Substitutions in a minibinder directed at a GAF domain-containing protein

The target was a GAF domain-containing protein from Oxalobacteraceae.

Target sequence: MNQNLMLSQSLYEMRPEEASILSSAIAARVPFSMFSVLAVDWEKHLVRRMFSTDVVNYPVGGEKKLMDTDWAAHAIGRGEVFFASTQQSMAAAFADYSLLSSLGLKFAMNVPIRQNGKTCITLNLLREMEEFTPYDGCEVLRVFGQWFSKLNSNQNQTT

Starting binder sequence: MKINENFMADFTEERLSMLTIEMLMELLKGLSKEPKNKKSAAIVFKMLVEKVGGDPEKVKEMMAKEVKDPKVLKNIKKAKKEYEKNQ

In silico complex, binder last:
């Protein structure tokens, strides 16, 4: 039995309040207008939204098929942080670009979280005014690491 | 912004592998501002070597294009030496 699988299962079961704490912790370091968490279902070749700061436009439980896009190739397939900072790159990366554009969202950063060499979730940030930087990506991963470590400590101290 | 050993404490090698080449170069540059960060700089140097296909001279060359400060370049060379000690 691969012991790493036990840790990866808890991320697929992230609770809304846990995701909200992560969202707030990220926002304190890397400002965004919209944040979401997508879970990768490798068996069905789709992503499913686990959390969204805009449930009206991007409801929890929404699904879409994995496509050969720049976003899918980097964030999900290669497990690397993905940036889109131009109209062209945003439109190429996101099938829902017309909705993103109508909301004024011009810049994106998608941060994968891998377990055992596979992306299990992505942390997705969008905003209106400034491109995301390489340093911003480092900060999101650092905040995730702190949040995940605290989450595991709290589960071990269940009283 | 201070990229140092405390900043790096929240990264595993798996999480470092998710960074782009540009992100790893930013970390190496920041760590190399001070020689005391040599161990973390060597880890980031190793990750960059893996990203460019196993060529540490290519990493040194890439950093020399981006970094003007001779002190930072000296510390990058020390990070390369520390990386080589562990091969």
């Amino acid at each position: 039995m691969n012991q790493n699988l036990m840790l990866s299962q808890s991320l697929y079961e992230m609770r809304p309040e846990e995701a909200s704490i992560l969202s707030s912790a990220i926002a304190a370091r890397v400002p965004f207008s919209m944040f979401s968490v997508l879970a990768v279902d490798w068996e069905k070749h789709l992503v499913r939204r686990m959390f969204s700061t805009d449930v009206v436009n991007y409801p929890v439980g929404g699904e879409k098929k994995l496509m050969d896009t720049d976003w899918a190739a980097h964030a999900i397939g290669r497990g690397e942080v993905f940036f889109a900072s131009t109209q062209q790159s945003m439109a190429a990366a996101f099938a829902d670009y017309s909705l993103l554009s109508s909301l004024g969202l011009k810049f994106a950063m998608n941060v994968p979280i891998r377990q055992n060499g596979k992306t299990c979730i992505t942390l997705n940030l969008l905003r209106e005014m400034e491109e995301f930087t390489p340093y911003d990506g480092c900060e999101v991963l650092r905040v995730f690491g702190q949040w995940f470590s605290k989450l595991n400590s709290n589960q071990n101290q269940t009283t | 912004m201070k990229i140092n050993e405390n900043f790096m404490a929240d990264f595993t090698e798996e999480r470092l592998s998710m960074l782009t080449i540009e992100m790893l170069m930013e970390l190496l540059k920041g760590l190399s501002k001070e020689p005391k960060n040599k161990k973390s700089a060597a880890i980031v140097f190793k990750m960059l070597v893996e990203k460019v296909g196993g060529d540490p001279e290519k990493v040194k060359e890439m950093m020399a294009k981006e970094v003007k400060d001779p002190k930072v370049l000296k510390n990058i060379k020390k990070a390369k030496k520390e990386y080589e000690k562990n091969q």

Every structure and binding outcome described here was computed, and none was measured.

The first trial put isoleucine in place of the binder's Phe7. Its predicted affinity came out far behind that of the starting design, which remained the template. Phe7, in the first helix, had lain against the target's Tyr135, Cys138 and Arg142, and the variant could not be placed reliably. A shorter, branched side chain probably could not cover that patch as a flat ring did.

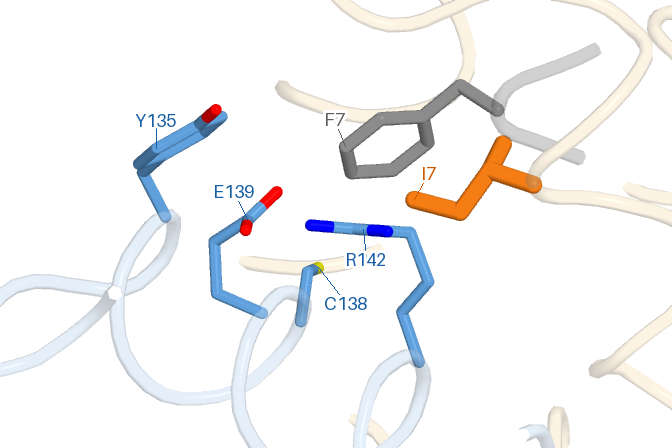
Isoleucine (orange) in place of Phe7 (gray), with the target's Tyr135, Cys138, Glu139 and Arg142 in blue. Each close-up shows one of several predicted models, with close polar atoms joined by dashes; a bond that most other predictions lack is treated as absent in the text.

Trial 2 combined glutamate in place of Phe7 with arginine in place of Glu14. The pair was predicted to be highly unfavorable for binding and was dropped. No dependable pose emerged. Glutamate removed the ring, while arginine brought positive charge to a second-helix position that had touched the target's Arg114. Either could have hurt.

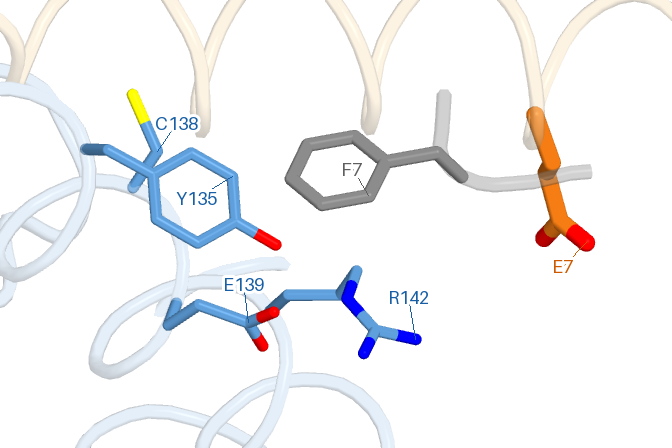
Glutamate in place of Phe7, laid onto the template's pose, near the target's Tyr135, Cys138, Glu139 and Arg142.

With leucine in place of Arg15, in trial 3, predicted recognition of the target improved, and the variant became the template. The arginine, in the second helix, had only grazed the target's Leu141, Phe144, Gly145 and Phe148. Leucine settled against Phe144, although the binder's Met18 lost contact with the target's Pro112. A compact hydrocarbon seemed to suit this nonpolar patch better than a long, charged side chain.

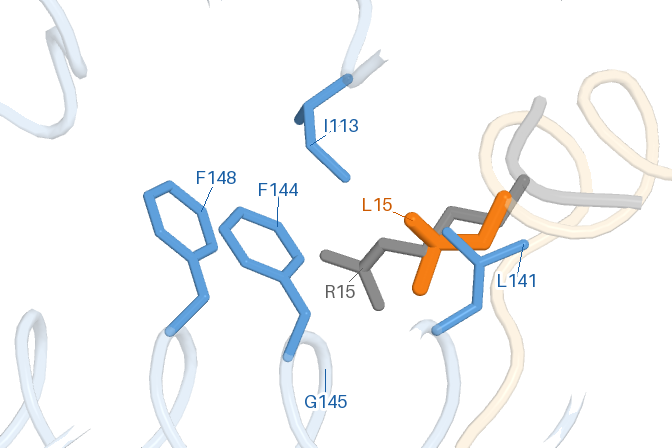
Leucine in place of Arg15, beside the target's Leu141, Phe144, Gly145 and Phe148.

Trial 4 placed aspartate at Glu14. Modeling suggested that the binder lost affinity, so glutamate stayed. Glu14 had rested against the target's Arg114, whereas aspartate, with the same charge but one carbon fewer, made no lasting contact. The binder's Leu19 also parted from the target's Cys138, so reduced reach may have been only part of the cause.

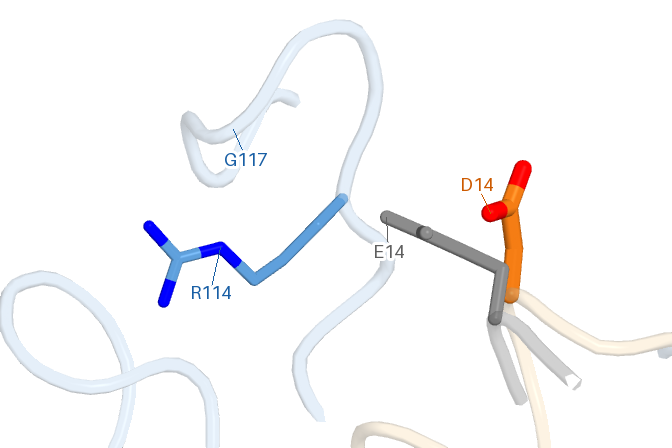
Aspartate in place of Glu14, with the target's Arg114 and Gly117.

Trial 5 brought glutamine in place of the binder's Met1 and tyrosine in place of Leu19. Computed affinity fell well behind the template's, and neither was kept. Met1 had merely brushed the target's Tyr135, while Leu19, in a loop, had nestled against the target's Cys138 and Leu141. The variant's position was uncertain. Tyrosine may have been too bulky, but its effect could not be separated from glutamine's.

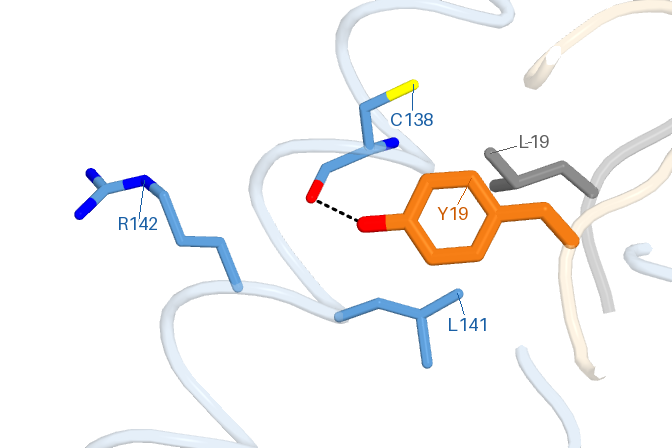
Tyrosine in place of Leu19, near the target's Cys138, Leu141 and Arg142.

Leucine in place of Asp10 and arginine in place of Phe11, tested in trial 6, were together strongly unfavorable for predicted binding and were discarded. In this loop, Asp10 had formed a salt bridge with the target's Arg142 and a hydrogen bond with its Gln146, while Phe11 had covered its Cys138, Leu141 and Arg142. The variant found no reliable pose. It had given up polar bonds and set a positive charge on a partly nonpolar, partly positive patch, and either change might have mattered.

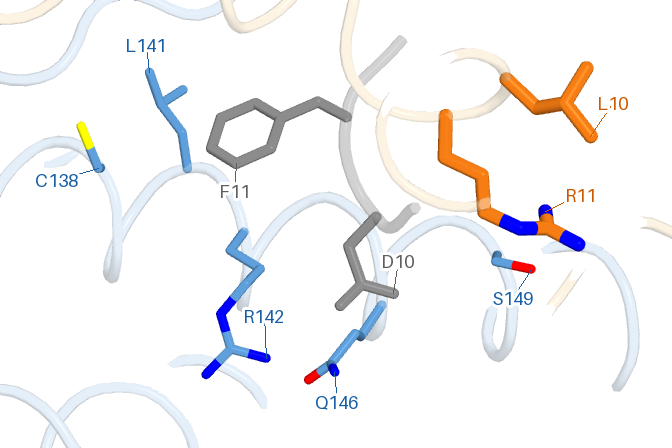
Leucine and arginine in place of Asp10 and Phe11, laid onto the template's pose, with the target's Cys138, Leu141, Arg142 and Gln146.

In trial 7, with serine in place of Asn4 and glutamate in place of Lys77, modeled recognition was better than in the template, and both were carried forward. Neither position, one in the opening loop and one in the sixth helix, touched the target steadily before or after. The binder's Met18 regained the target's Pro112, while Glu14 left the target's Arg114 and Leu19 left its Cys138. These contacts did not explain the gain, and neither substitution could be credited alone.

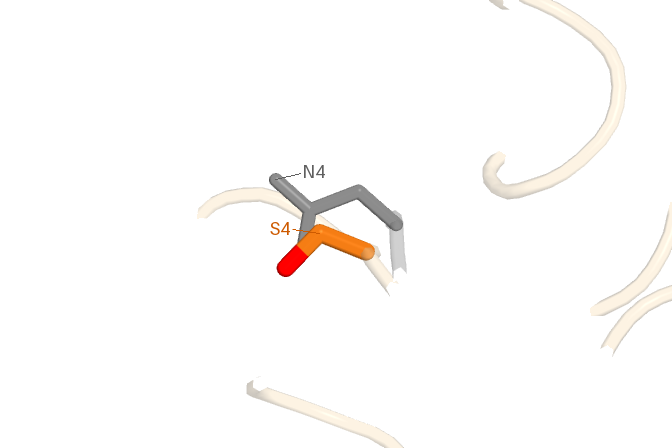
Serine in place of Asn4, with no target residue close enough to be drawn.

Trial 8 tested glutamine in place of Leu15. The models indicated a large loss of affinity, and leucine was retained. Where leucine had pressed on the target's Phe144, glutamine only skimmed that residue, Leu141 and Gly145. The binder's Met1 also lost touch with the target's Arg142. Together with the arginine comparison, this suggested that polar side chains fitted position 15 poorly.

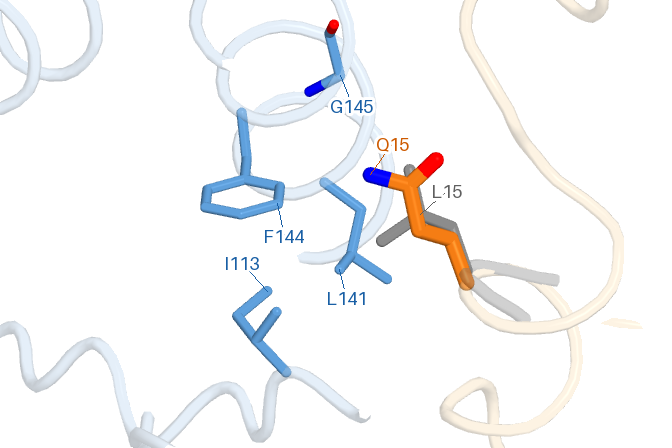
Glutamine in place of Leu15, beside the target's Ile113, Leu141, Phe144 and Gly145.

For glutamate in place of Met23, in trial 9, predicted affinity trailed the template's by a wide margin, and methionine stayed. From the third helix, Met23 had reached into a site formed by the target's Val81, Phe83, Pro134, Gly137 and Cys138. The variant could not be positioned with confidence, plausibly because burying a carboxylate among nonpolar groups is costly.

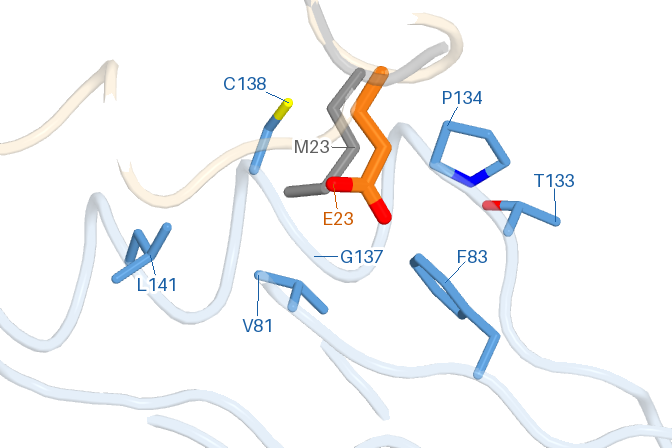
Glutamate in place of Met23, laid onto the template's pose, among the target's Val81, Phe83, Pro134, Gly137 and Cys138.

Trial 10 paired threonine in place of the binder's Met1 with lysine in place of Asp10. This was computed to be very unfavorable for binding and was set aside. In the template, Met1 now made backbone hydrogen bonds to the target's Tyr135 and Glu139 and leaned on its Arg142. The variant had no well-defined pose. Lysine may have been repelled by Arg142, aspartate's former partner, though the shorter threonine could also have contributed.

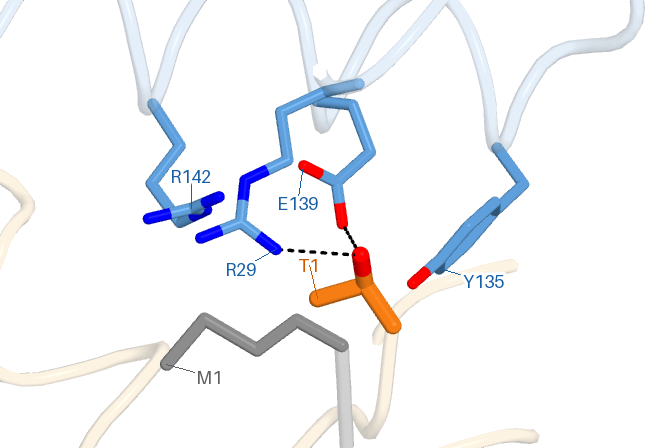
Threonine in place of the binder's Met1, near the target's Arg29, Tyr135, Glu139 and Arg142.

With glutamine in place of Glu22, in trial 11, predicted recognition was much poorer, and the template stood. Glu22, in the third helix, had touched the target's Pro134. Glutamine held no steady contact, and the pose shifted. The binder's Leu15 picked up the target's Gly145, but Met18 lost its backbone hydrogen bond to the target's Val81 and its contact with Pro112, and the binder's Glu26 left the target's Tyr135. Why removing one charge moved so much was unclear.

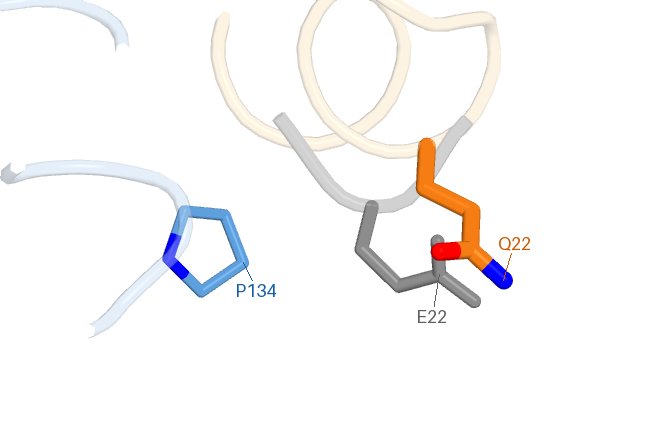
Glutamine in place of Glu22, with the target's Pro134.

Trial 12 put isoleucine in place of both Met1 and Leu15 of the binder. Modeling suggested a steep drop in affinity, so neither was adopted. Ile1 kept none of methionine's contacts, and Ile15 met the target's Gly145 instead of Phe144. The binder's Phe7 and Phe11 both lost the target's Cys138, and Phe11 also lost Leu141. Both replacements were nonpolar, so shape probably mattered at one or both positions.

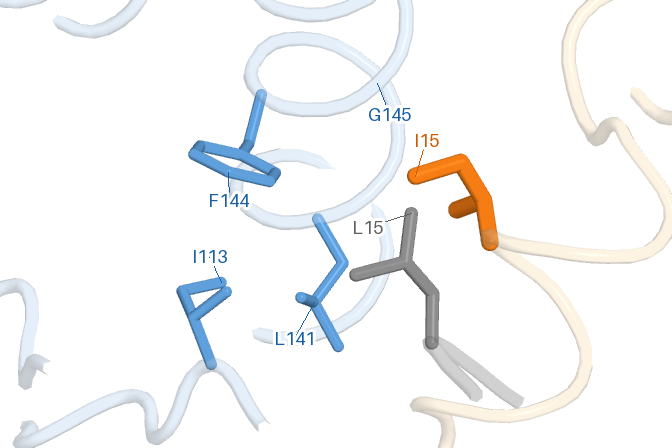
Isoleucine in place of Leu15, beside the target's Ile113, Leu141, Phe144 and Gly145.

With tyrosine in place of Asp10, in trial 13, predicted affinity came out ahead, and this variant became the template. The salt bridge to the target's Arg142 and the hydrogen bond to its Gln146 disappeared, and the ring instead lay along its Gly145, Gln146 and Ser149. The binder's Phe11 lost the target's Cys138. Glycine leaves room on a helix surface, and covering that space apparently outweighed the polar bonds. Loss of those bonds alone was therefore unlikely to explain trials 6 and 10.

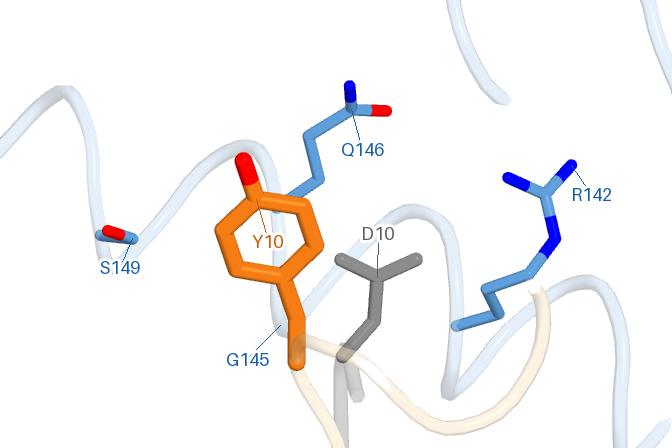
Tyrosine in place of Asp10, with the target's Arg142, Gly145, Gln146 and Ser149.

Phenylalanine in place of Glu13 and lysine in place of Glu14, in trial 14, were predicted to be heavily unfavorable for binding and were not retained. Glu13, in the second helix, had touched the target's own Met1, while Glu14 no longer had a steady partner. No trustworthy pose was obtained. As in trial 2, positive charge at position 14 may have conflicted with the target's Arg114, but it was never tested alone.

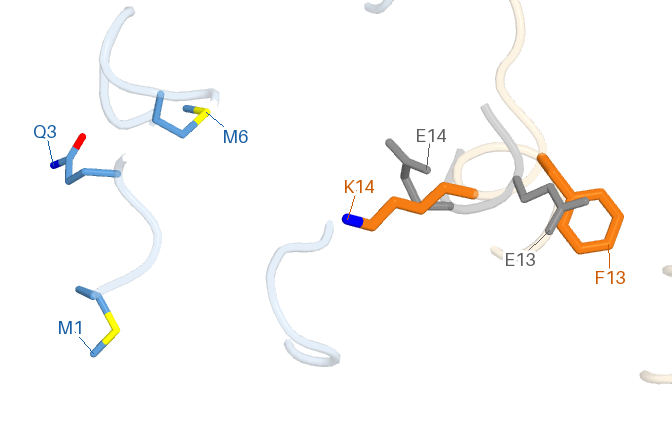
Phenylalanine and lysine in place of Glu13 and Glu14, with the target's Met1, Gln3 and Met6.

In trial 15, with tryptophan in place of Phe7, computed recognition was far poorer, and phenylalanine stayed. Both rings touched the target's Tyr135, Cys138, Glu139 and Arg142, and the binder's Phe11 even regained Cys138. However, the binder's Met1 lost its hydrogen bond to Glu139 and its contact with Arg142. The larger ring may have crowded the binder's amino terminus.

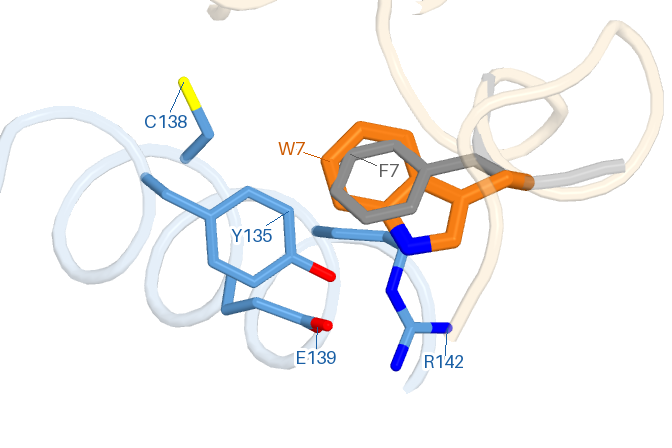
Tryptophan in place of Phe7, against the target's Tyr135, Cys138, Glu139 and Arg142.

The best design overall came from trial 13 and carried Ser4, Tyr10, Leu15 and Glu77. It was predicted to bind far better than the starting design, with a confidently modeled interface.

Final binder sequence: MKISENFMAYFTEELLSMLTIEMLMELLKGLSKEPKNKKSAAIVFKMLVEKVGGDPEKVKEMMAKEVKDPKVLKNIEKAKKEYEKNQ

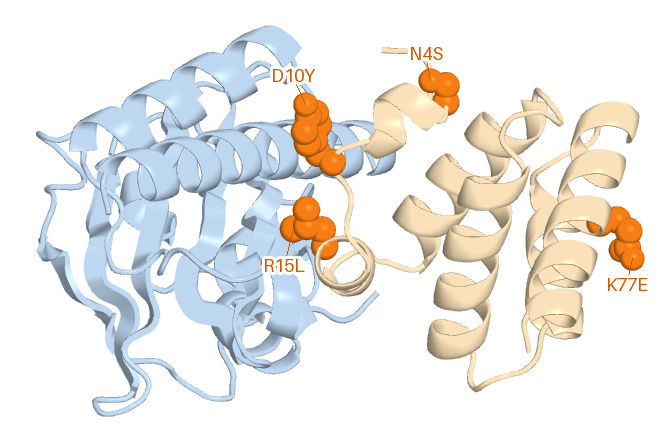
The final complex, with the target in pale blue, the binder in pale orange and the side chains that differ from the start as orange spheres.

The predictions favored close, largely nonpolar coverage of the target's helical surface from Pro134 to Ser149. On the binder, that meant phenylalanine at position 7, where isoleucine and tryptophan both fared badly, tyrosine at 10 over the target's Gly145, leucine at 15 against its Phe144, and methionine at 23 in the site beside its Val81 and Phe83. Binder residues Met1, Phe11 and Leu19 also carried contacts, but were changed only in pairs. Met18's backbone bond to the target's Val81, Ser17's hydrogen bond to its Arg114 and Lys51's salt bridge to its Glu80 anchored the neighboring strand and loop regions, and those three binder residues were never varied. The models favored keeping glutamate at binder positions 14 and 22 and avoiding polar side chains at 15 and negative charge at 23. More tentatively, they argued against positive charge facing the target's Arg114 or Arg142.